# Fitting an antibody to GlmS

An isoleucine on a helix sits at the heart of this site, with acidic side chains and a polar loop nearby. It belongs to the target, glutamine--fructose-6-phosphate aminotransferase (GlmS) from Sulfurisphaera tokodaii.

Target sequence: VIEEIKNAERVIVIGAGTSYHAGLYFSIELNRLGINSLPVIASEYYNVRSKKGDLVFAISQSGETIDVLQGIRMMRNSGAKIISLTNVIESAIARESDYKIYMRAGPEIGVAATKTFTTQLASILFILSVLKKENLKKMEK

Starting antibody Fv: VH: QLQLQESGPGLVKPSETLTLTCTVSGGSISSSSYYWVWIRQPPGKGLEWIGHISYSGRTYYNPSLKSRVTVSVDTSKNQFSLKLNSVAATDTALYYCARTFYGDLGSAFDIWGQGTLVTVSS VL: QSALTQPASVSGSPGQSITISCTGTSSDVGSYNLVSWYQQHPGKAPELMIYKVSNRPSGVSDRFSGSKSGNTASLTISGLQAEDEADYYCSSYTSDSTWVFGGGTKLTVL

Predicted complex (target, then binder):
């Protein structure tokens, strides 16, 4: 996953609702690291032209967010590779992704959407911390 | 609370165009989280999804009706509409408008109008 | 056109549990966890009972539960009551980015 992010011409980050906001944060931090990134609200997916060399980072708690699924289908058909961040093994979005990251959140209970956002951010922060360490290594050389 | 109300003619002649409007009250039609839906039910029969539209005008249609159906949205009036061309007796049905929730936690038709009966007859 | 197969009718006595099946294909029920169930009393609009295969919206009795195995989803009603007598429809998202309904099941409470 880290190598795919580093080698992508552009990282498109797609999500709906709170997943979009987690993706927005990720996209901003990727750009700060010099990685070209575009955050996309899932319901607006068809306004985005994707191409070979693009990497799509799809964020979906259930793995069944319809606008995300439709977006990754369109972008994969245009040559992009897909990474999914989801909480459900063998969900539709996970099955249709080239690479899969699974969140370790517990079952959704009551207002558990807040817990899911926290685990999405934790996964994103971990990816960013690895990328930041590789930047520091380059500077030291 | 959000409510949906269908309006339009109860009787339409064969080969003419059926036009129905759904008025949304107690909430806004402008939201990236919702799609606005038409579903029909012929007398004594089951439910048929016709299609839906986003607040920005993006549409999806039942393939069996796609050549005859247009769904539109008017955010200034908080309304969305169904147009069905070239109607026949088989288009006689109770027509519902509904809301579909599209989100991380699932999707379903969670709010329905009361329905309006449309009869296609000479 | 019903793309999903439901039994035409089911019946049960008060207090019993009954199950209504909804059989689709690998291109709908089998591929997506986007099955929902609707209850329709005579002369009334449908009401959402179950979404995402097994989730109950707020206000729906915990006597209603849903499950799925392969291409078949199921609605189970426990502790059957007279007011449960209604028509029940399943719905599923499809690989063609459309929605389909089952043909409906009339539940009779004996």
């Amino acid at each position: 996953v880290i190598e795919e992010i580093k080698n992508a011409e552009r990282v498109i980050v797609i999500g709906a609702g709170t997943s979009y906001h987690a993706g927005l944060y990720f996209s901003i931090e990727l750009n700060r690291l010099g990685i070209n990134s575009l955050p996309v609200i899932a319901s607006e997916y068809y306004n985005v032209r994707s191409k070979k060399g693009d990497l799509v980072f799809a964020i979906s708690q259930s793995g069944e967010t319809i606008d995300v699924l439709q977006g990754i289908r369109m972008m994969r058909n245009s040559g992009a590779k897909i990474i999914s961040l989801t909480n459900v093994i063998e969900s539709a979005i996970a099955r249709e992704s080239d690479y899969k990251i699974y969140m370790r959140a517990g079952p959704e209970i009551g207002v558990a959407a807040t817990k899911t956002f926290t685990t999405q951010l934790a996964s994103i922060l971990f990816i960013l911390s690895v990328l930041k360490k590789e930047n520091l290594k380059k500077m030291e050389k | 609370q959000l409510q949906l109300q269908e309006s339009g003619p109860g009787l339409v002649k064969p080969s003419e165009t059926l036009t129905l409007t759904c008025t949304v009250s107690g909430g806004s039609i402008s939201s990236s989280s919702y799609y606005w839906v038409w579903i029909r039910q012929p007398p004594g029969k089951g439910l048929e999804w016709i299609g839906h539209i986003s607040y920005s005008g993006r549409t999806y249609y039942n393939p069996s009706l796609k050549s005859r159906v247009t769904v539109s949205v008017d955010t200034s009036k908080n309304q969305f509409s169904l147009k069905l061309n070239s109607v026949a007796a088989t288009d006689t049905a109770l027509y519902y408008c509904a809301r579909t929730f599209y989100g991380d936690l699932g999707s379903a038709f969670d709010i329905w109008g009361q329905g309006t009966l449309v009869t296609v007859s000479s | 056109q019903s793309a999903l197969t439901q039994p035409a009718s089911v019946s049960g006595s008060p207090g019993q549990s009954i199950t209504i099946s909804c059989t689709g294909t690998s291109s709908d029920v089998g591929s997506y966890n986007l099955v929902s169930w609707y209850q329709q009393h005579p002369g009334k609009a449908p009401e959402l009972m179950i979404y995402k295969v097994s989730n109950r919206p707020s206000g729906v009795s915990d006597r209603f539960s849903g499950s799925k195995s392969g291409n078949t989803a199921s609605l189970t009603i426990s502790g059957l009551q007279a007011e449960d007598e209604a028509d029940y429809y399943c719905s599923s998202y499809t690989s063609d980015s459309t929605w389909v309904f089952g043909g409906g099941t009339k539940l009779t409470v004996l």

All structures are predicted, and each outcome comes from comparing computed interfaces, not from measurement. Binder residues are marked HC (heavy chain) or LC (light chain) and numbered sequentially along each chain; unmarked residues are the target's. The parent is the best design so far.

## Mutant 1

Q: What do HC G103H in CDR-H3 and LC L34R in CDR-L1 do?

A: They are predicted to destabilize the complex greatly, so the parent stays. HC Gly103 grazes Thr65, and LC Leu34 rests against Glu64 and Ile66. Larger side chains may not fit here, but the mutant has no reliable structure to confirm this.

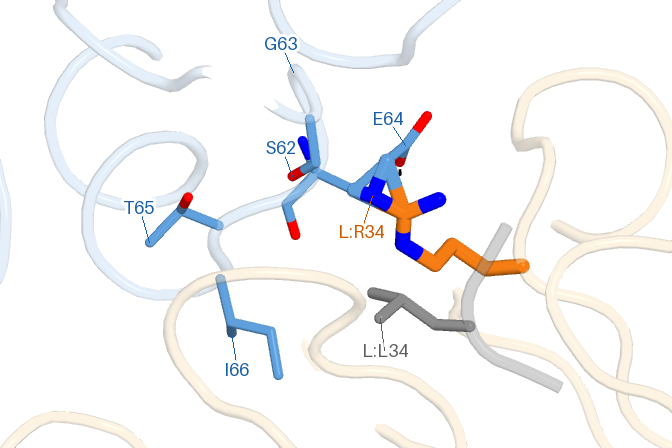
LC L34R near Glu64, Thr65 and Ile66, with the old side chain gray, the new one orange and target residues blue. Here and below, any dashes link polar atoms that lie close in one sampled model; only those that persist from model to model count as bonds in the text.

## Mutant 2

Q: How do HC S32R (CDR-H1), HC S54Y (CDR-H2) and LC S97Y (CDR-L3) fare?

A: The mutant is predicted to bind better and becomes the parent. The serines make little or no contact. Now HC Arg32 lies against Ile41, its backbone hydrogen-bonding to Ser43; HC Tyr54 packs and hydrogen-bonds with Ser43 and Glu44; and LC Tyr97 covers Gln70 and Arg73. Together, the longer side chains probably outweigh losses such as HC Tyr55's bond to Glu44.

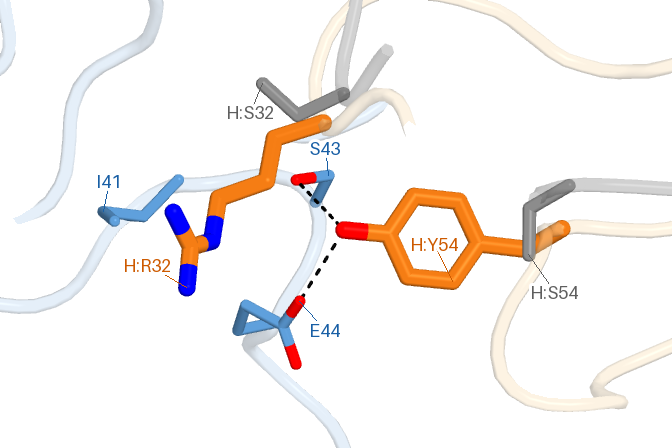
HC S32R and HC S54Y beside Ile41, Ser43 and Glu44.

## Mutant 3

Q: What follows from HC F101D, HC D104E and HC L105S, all in CDR-H3?

A: They are expected to help slightly and are kept. HC Glu104 retains the aspartate's hydrogen bonds to Ser60, Thr65 and the Gln61 backbone, loses Ser19, and reaches Ser62 by side chain instead of backbone. The other new residues make no lasting contact, while HC Tyr102 gains backbone bonds to Ile66 and Asp67. No single swap can be credited.

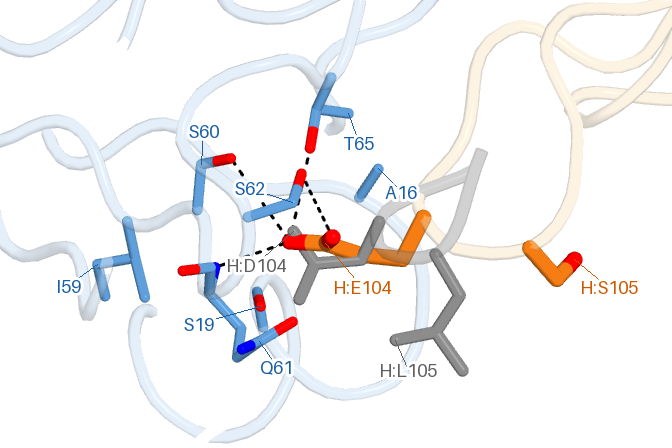
HC D104E and HC L105S near Ser19, Ser60, Gln61 and Ser62.

## Mutant 4

Q: What about HC S33N in CDR-H1, with HC T100H and HC E104D in CDR-H3?

A: Predicted binding is worse, and the parent stands. HC Asn33 stays clear of the target, HC His100 brushes Ile66, and HC Asp104 trades Ser60, Gln61 and Ser62 for Ala16 and Ser19. Losses elsewhere may matter: HC Tyr35's packing against Asp67 and HC Tyr60's hydrogen bonds.

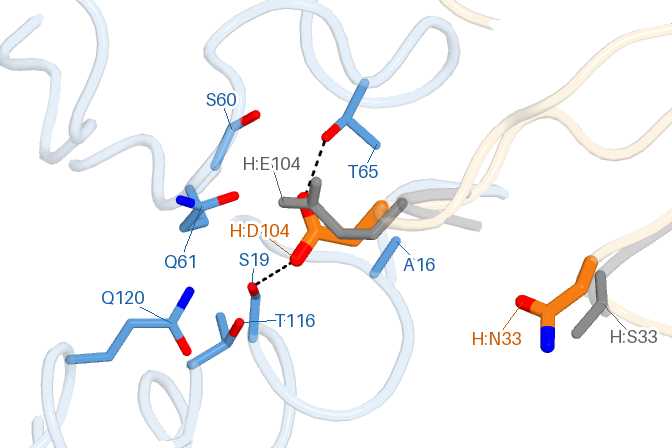
HC E104D and HC S33N, shown with Ala16, Ser19 and Thr65.

## Mutant 5

Q: Suppose HC Y60N in CDR-H2 joins LC T94A, LC S95G and LC D96S in CDR-L3. What happens?

A: The set is predicted to stabilize the complex slightly and carries forward. HC Asn60 gives up the tyrosine's hydrogen bonds to Tyr45 and Gln70, and the new LC residues hardly meet the target. However, LC Tyr97 leaves Arg73, packs against Ile66 and hydrogen-bonds to Asp67. Smaller neighbours may let its ring settle there.

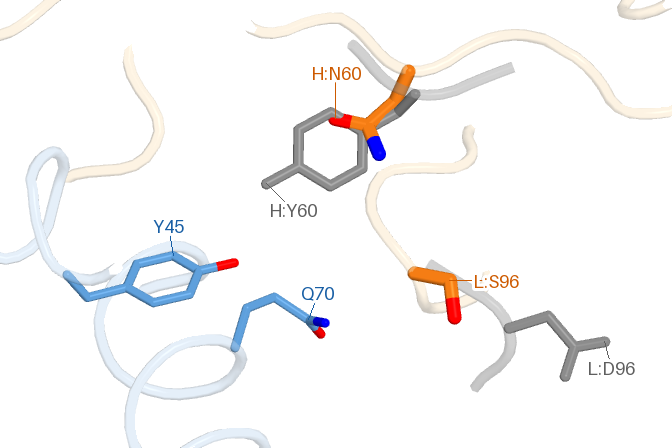
HC Y60N and LC D96S near Tyr45 and Gln70.

## Mutant 6

Q: How does HC E104D combine with LC L34F?

A: The pair is expected to hurt and is dropped. HC Asp104 bonds to Ser19 and Thr65 but releases Ser60, Gln61 and Ser62. LC Phe34 adds Thr65 to the leucine's contacts, while LC Tyr32 moves off Ala92 and LC Asn33 bonds to Glu64 by side chain instead of backbone. The ring may displace CDR-L1.

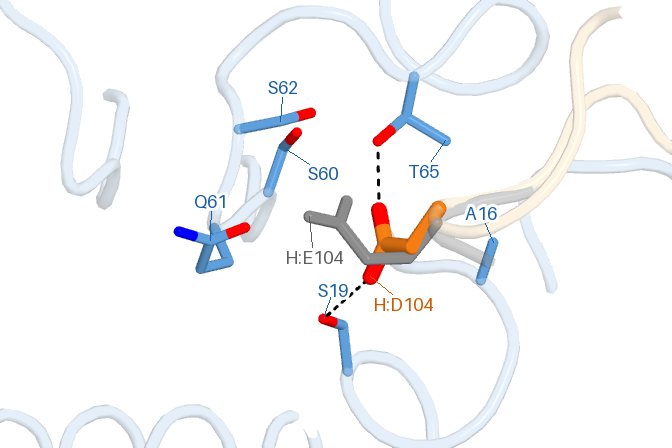
HC E104D among Ser19, Ser60, Ser62 and Thr65.

## Mutant 7

Q: What is the effect of HC S33T with LC S96D?

A: Predicted binding is about the same, so neither is kept. HC Thr33, like the serine, has no stable contact. LC Asp96 turns a glancing touch on Gln70 into a backbone hydrogen bond, without evident benefit.

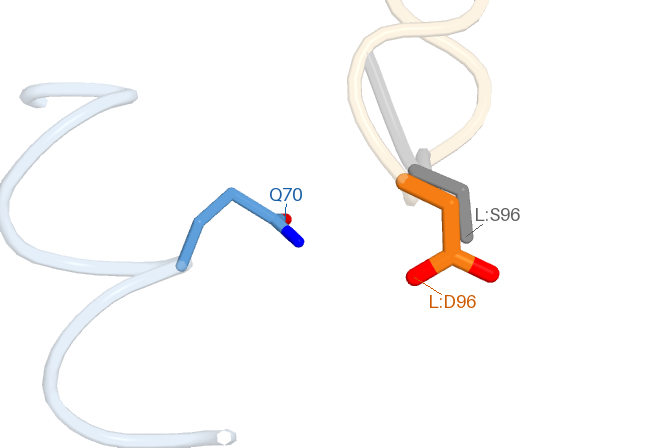
LC S96D beside Gln70.

## Mutant 8

Q: And HC S33T alone?

A: It is expected to make little difference, and the parent remains. Neither side chain engages the target, so the added methyl group presumably has nothing there to pack against.

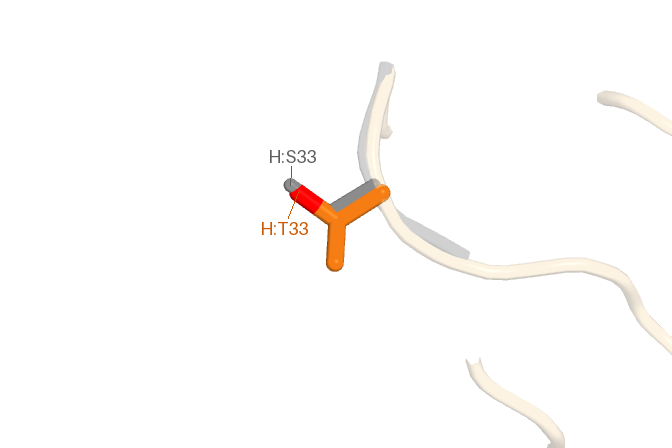
HC S33T, with no target residue close enough to draw.

## Mutant 9

Q: What do HC S33T, HC G103S and HC E104D do together?

A: The complex is predicted to be about as stable, and the parent holds. HC Ser103 skims Ala16 and Thr65 as glycine does, suggesting room for a small side chain. This time HC Asp104 preserves the glutamate's hydrogen bonds, while HC Thr33 remains out of contact.

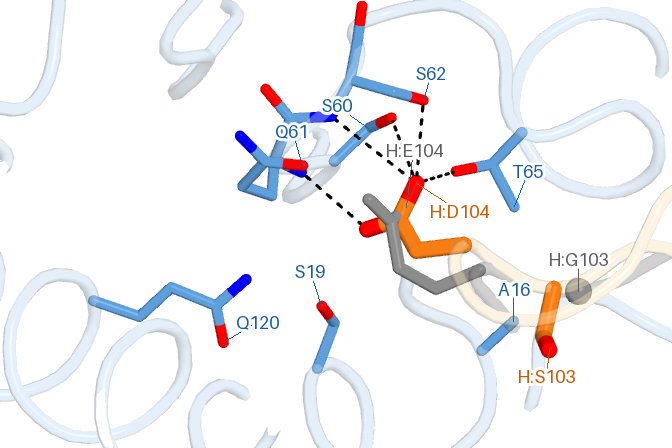
HC E104D and HC G103S near Ala16, Ser60, Ser62 and Thr65.

## Mutant 10

Q: What if HC S33T and HC E104D come with HC S105T?

A: No real change in binding is predicted, and none is adopted. Neither threonine holds onto the target. HC Asp104 loses Gln61 and Ser62 but bonds to Ser19, Ser60 and Thr65, apparently an even exchange.

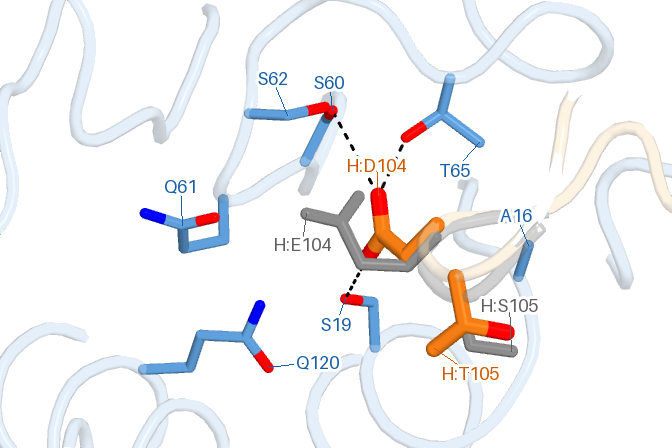
HC E104D and HC S105T near Ser19, Ser60 and Thr65.

## Mutant 11

Q: What if HC S33T and HC E104D come with HC S56R in CDR-H2?

A: This mutant is predicted to bind slightly better and replaces the parent. HC Arg56 forms a salt bridge with Glu44, which the serine does not reach. HC Asp104 bonds only to Ser19 and Thr65, and HC Thr33 adds no contact. Charge pairing is a plausible explanation, though the arginine is not tested alone.

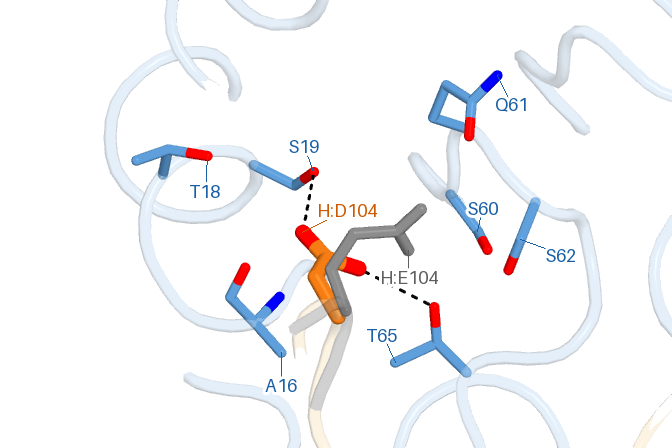
HC E104D among Ser19, Ser60, Gln61 and Thr65.

## Mutant 12

Q: How do HC R56M, HC Y102I (CDR-H3) and LC N33Y (CDR-L1) fare?

A: They are predicted to destabilize the complex and are discarded. Uncharged HC Met56 cannot keep the Glu44 salt bridge. HC Ile102 leans on Asp67 but loses the tyrosine's Ile66 packing and backbone bonds. LC Tyr33 preserves the asparagine's Glu64 contacts, while LC Tyr93 loses its bond to Gln70. Any of these losses could contribute.

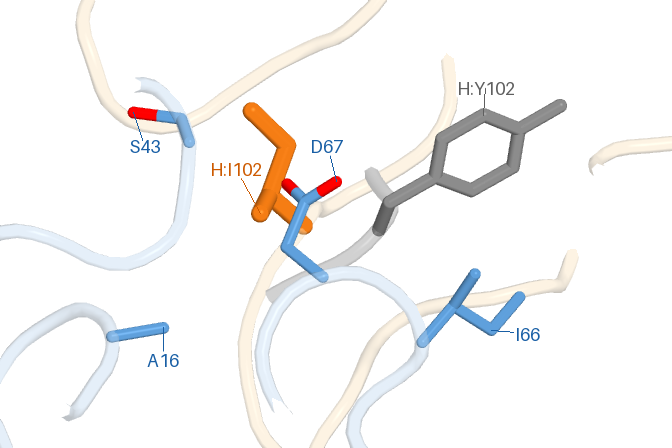
HC Y102I beside Ile66 and Asp67.

## Mutant 13

Q: What comes of HC R32Y, HC D104E and, in CDR-H3, HC S107V?

A: The swaps are expected to help slightly, giving a new parent. HC Tyr32 keeps the arginine's contacts with Ile41 and Ser43. HC Glu104 retains Ser19 and trades Thr65 for Gln61, while HC Val107 loses the serine's faint touch on Glu64 and Ile66. These contacts do not clearly explain the gain.

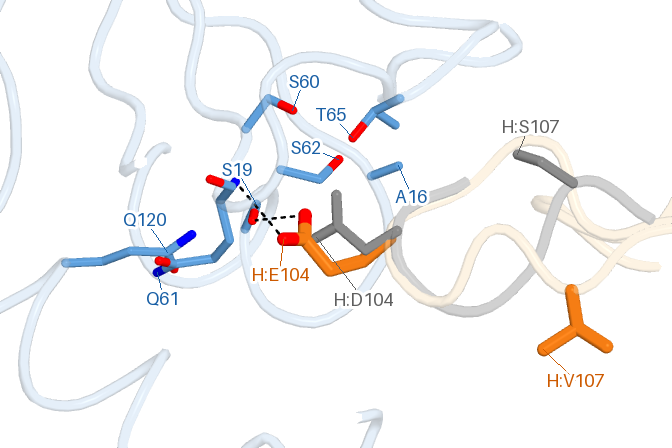
HC D104E and HC S107V, shown with Ser19, Gln61 and Thr65.

## Mutant 14

Q: What does HC E104D do by itself?

A: Predicted binding barely moves, so glutamate stays. HC Asp104 keeps Ser19 and exchanges Gln61 for Thr65. This pocket seems to offer enough hydrogen-bond donors for an acid of either length, which suggests that earlier outcomes owe more to the accompanying swaps.

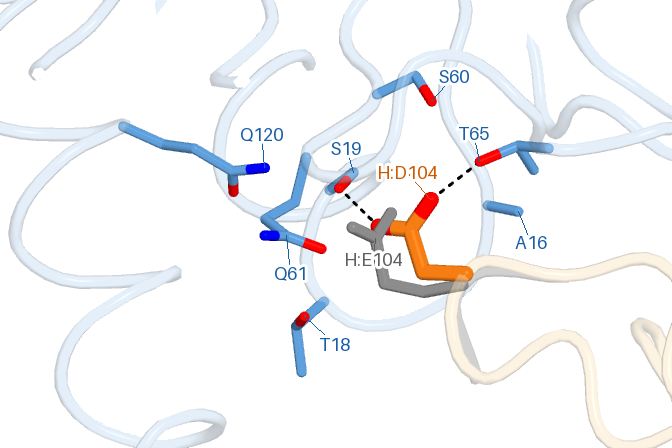
HC E104D among Ser19, Gln61 and Thr65.

## Mutant 15

Q: How does LC L34Y combine with the framework swap LC Y51L?

A: The mutant is predicted to bind worse and is set aside. LC Tyr34 keeps the leucine's packing and hydrogen-bonds to the Glu64 backbone, but LC Asn33 loses its own backbone bond to Glu64, as it does alongside phenylalanine. Neither residue at LC 51 engages the target, though an indirect effect is possible.

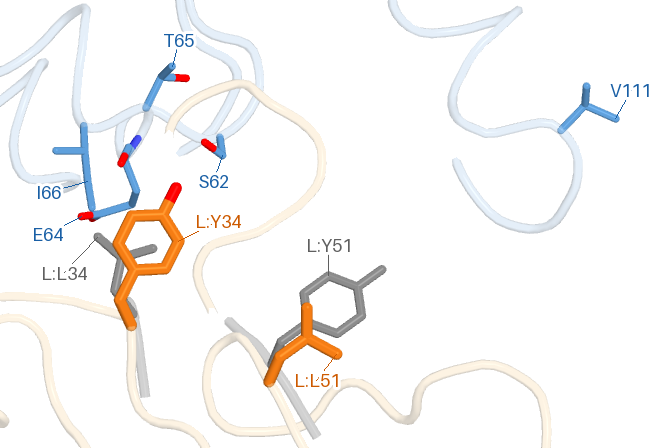
LC L34Y and LC Y51L, shown with Glu64, Thr65 and Ile66.

## Mutant 16

Q: What do HC A108Y and HC I111Y do in CDR-H3?

A: They are expected to hurt, leaving the parent in place. Neither original residue has a lasting target contact, nor does HC Tyr111. HC Tyr108 reaches Ile66, but HC Glu104 loses its bond to Ser19. The extra bulk may distort the loop.

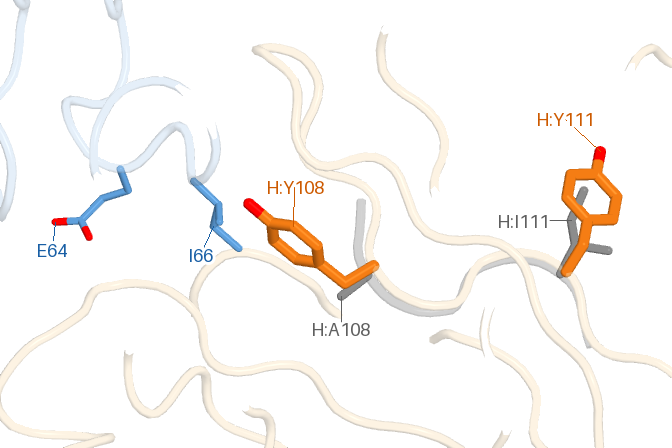
HC A108Y and HC I111Y, shown with Glu64 and Ile66.

## What this target wants

Mutant 13 is the best overall and is predicted to bind far better than the start, with a confidently modelled interface. Its HC carries S32Y, S33T, S54Y, S56R, Y60N, F101D, D104E, L105S and S107V; its LC carries T94A, S95G, D96S and S97Y.

Final sequence: VH: QLQLQESGPGLVKPSETLTLTCTVSGGSISSYTYYWVWIRQPPGKGLEWIGHIYYRGRTNYNPSLKSRVTVSVDTSKNQFSLKLNSVAATDTALYYCARTDYGESGVAFDIWGQGTLVTVSS VL: QSALTQPASVSGSPGQSITISCTGTSSDVGSYNLVSWYQQHPGKAPELMIYKVSNRPSGVSDRFSGSKSGNTASLTISGLQAEDEADYYCSSYAGSYTWVFGGGTKLTVL

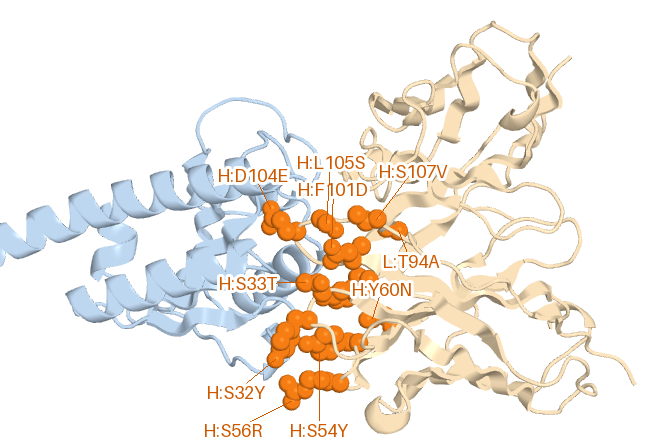
The final complex, with the target pale blue, the binder pale orange and side chains that differ from the start as orange spheres.

The predictions favor surrounding Ile66 with aromatic and nonpolar side chains: HC Tyr102, LC Leu34, LC Tyr93, LC Tyr97 and LC Trp99. Tyrosine suits the polar rim, probably because it both packs and hydrogen-bonds, as HC Tyr54 does at Ser43 and Glu44 and HC Tyr35 does at Asp67.

The favored design also pairs HC Arg56 with Glu44 and HC Arg58 with Asp67. Either acid serves at HC 104 in the serine-lined pocket, and either arginine or tyrosine at HC 32 covers Ile41. Every gain comes from grouped swaps, so individual contributions remain uncertain.

The predictions disfavor combinations that enlarge LC Leu34, add rings to CDR-H3 at HC 100, 103, 108 or 111, or remove HC Arg56 and HC Tyr102 together. An added contact may be worth little when it unsettles those already in place.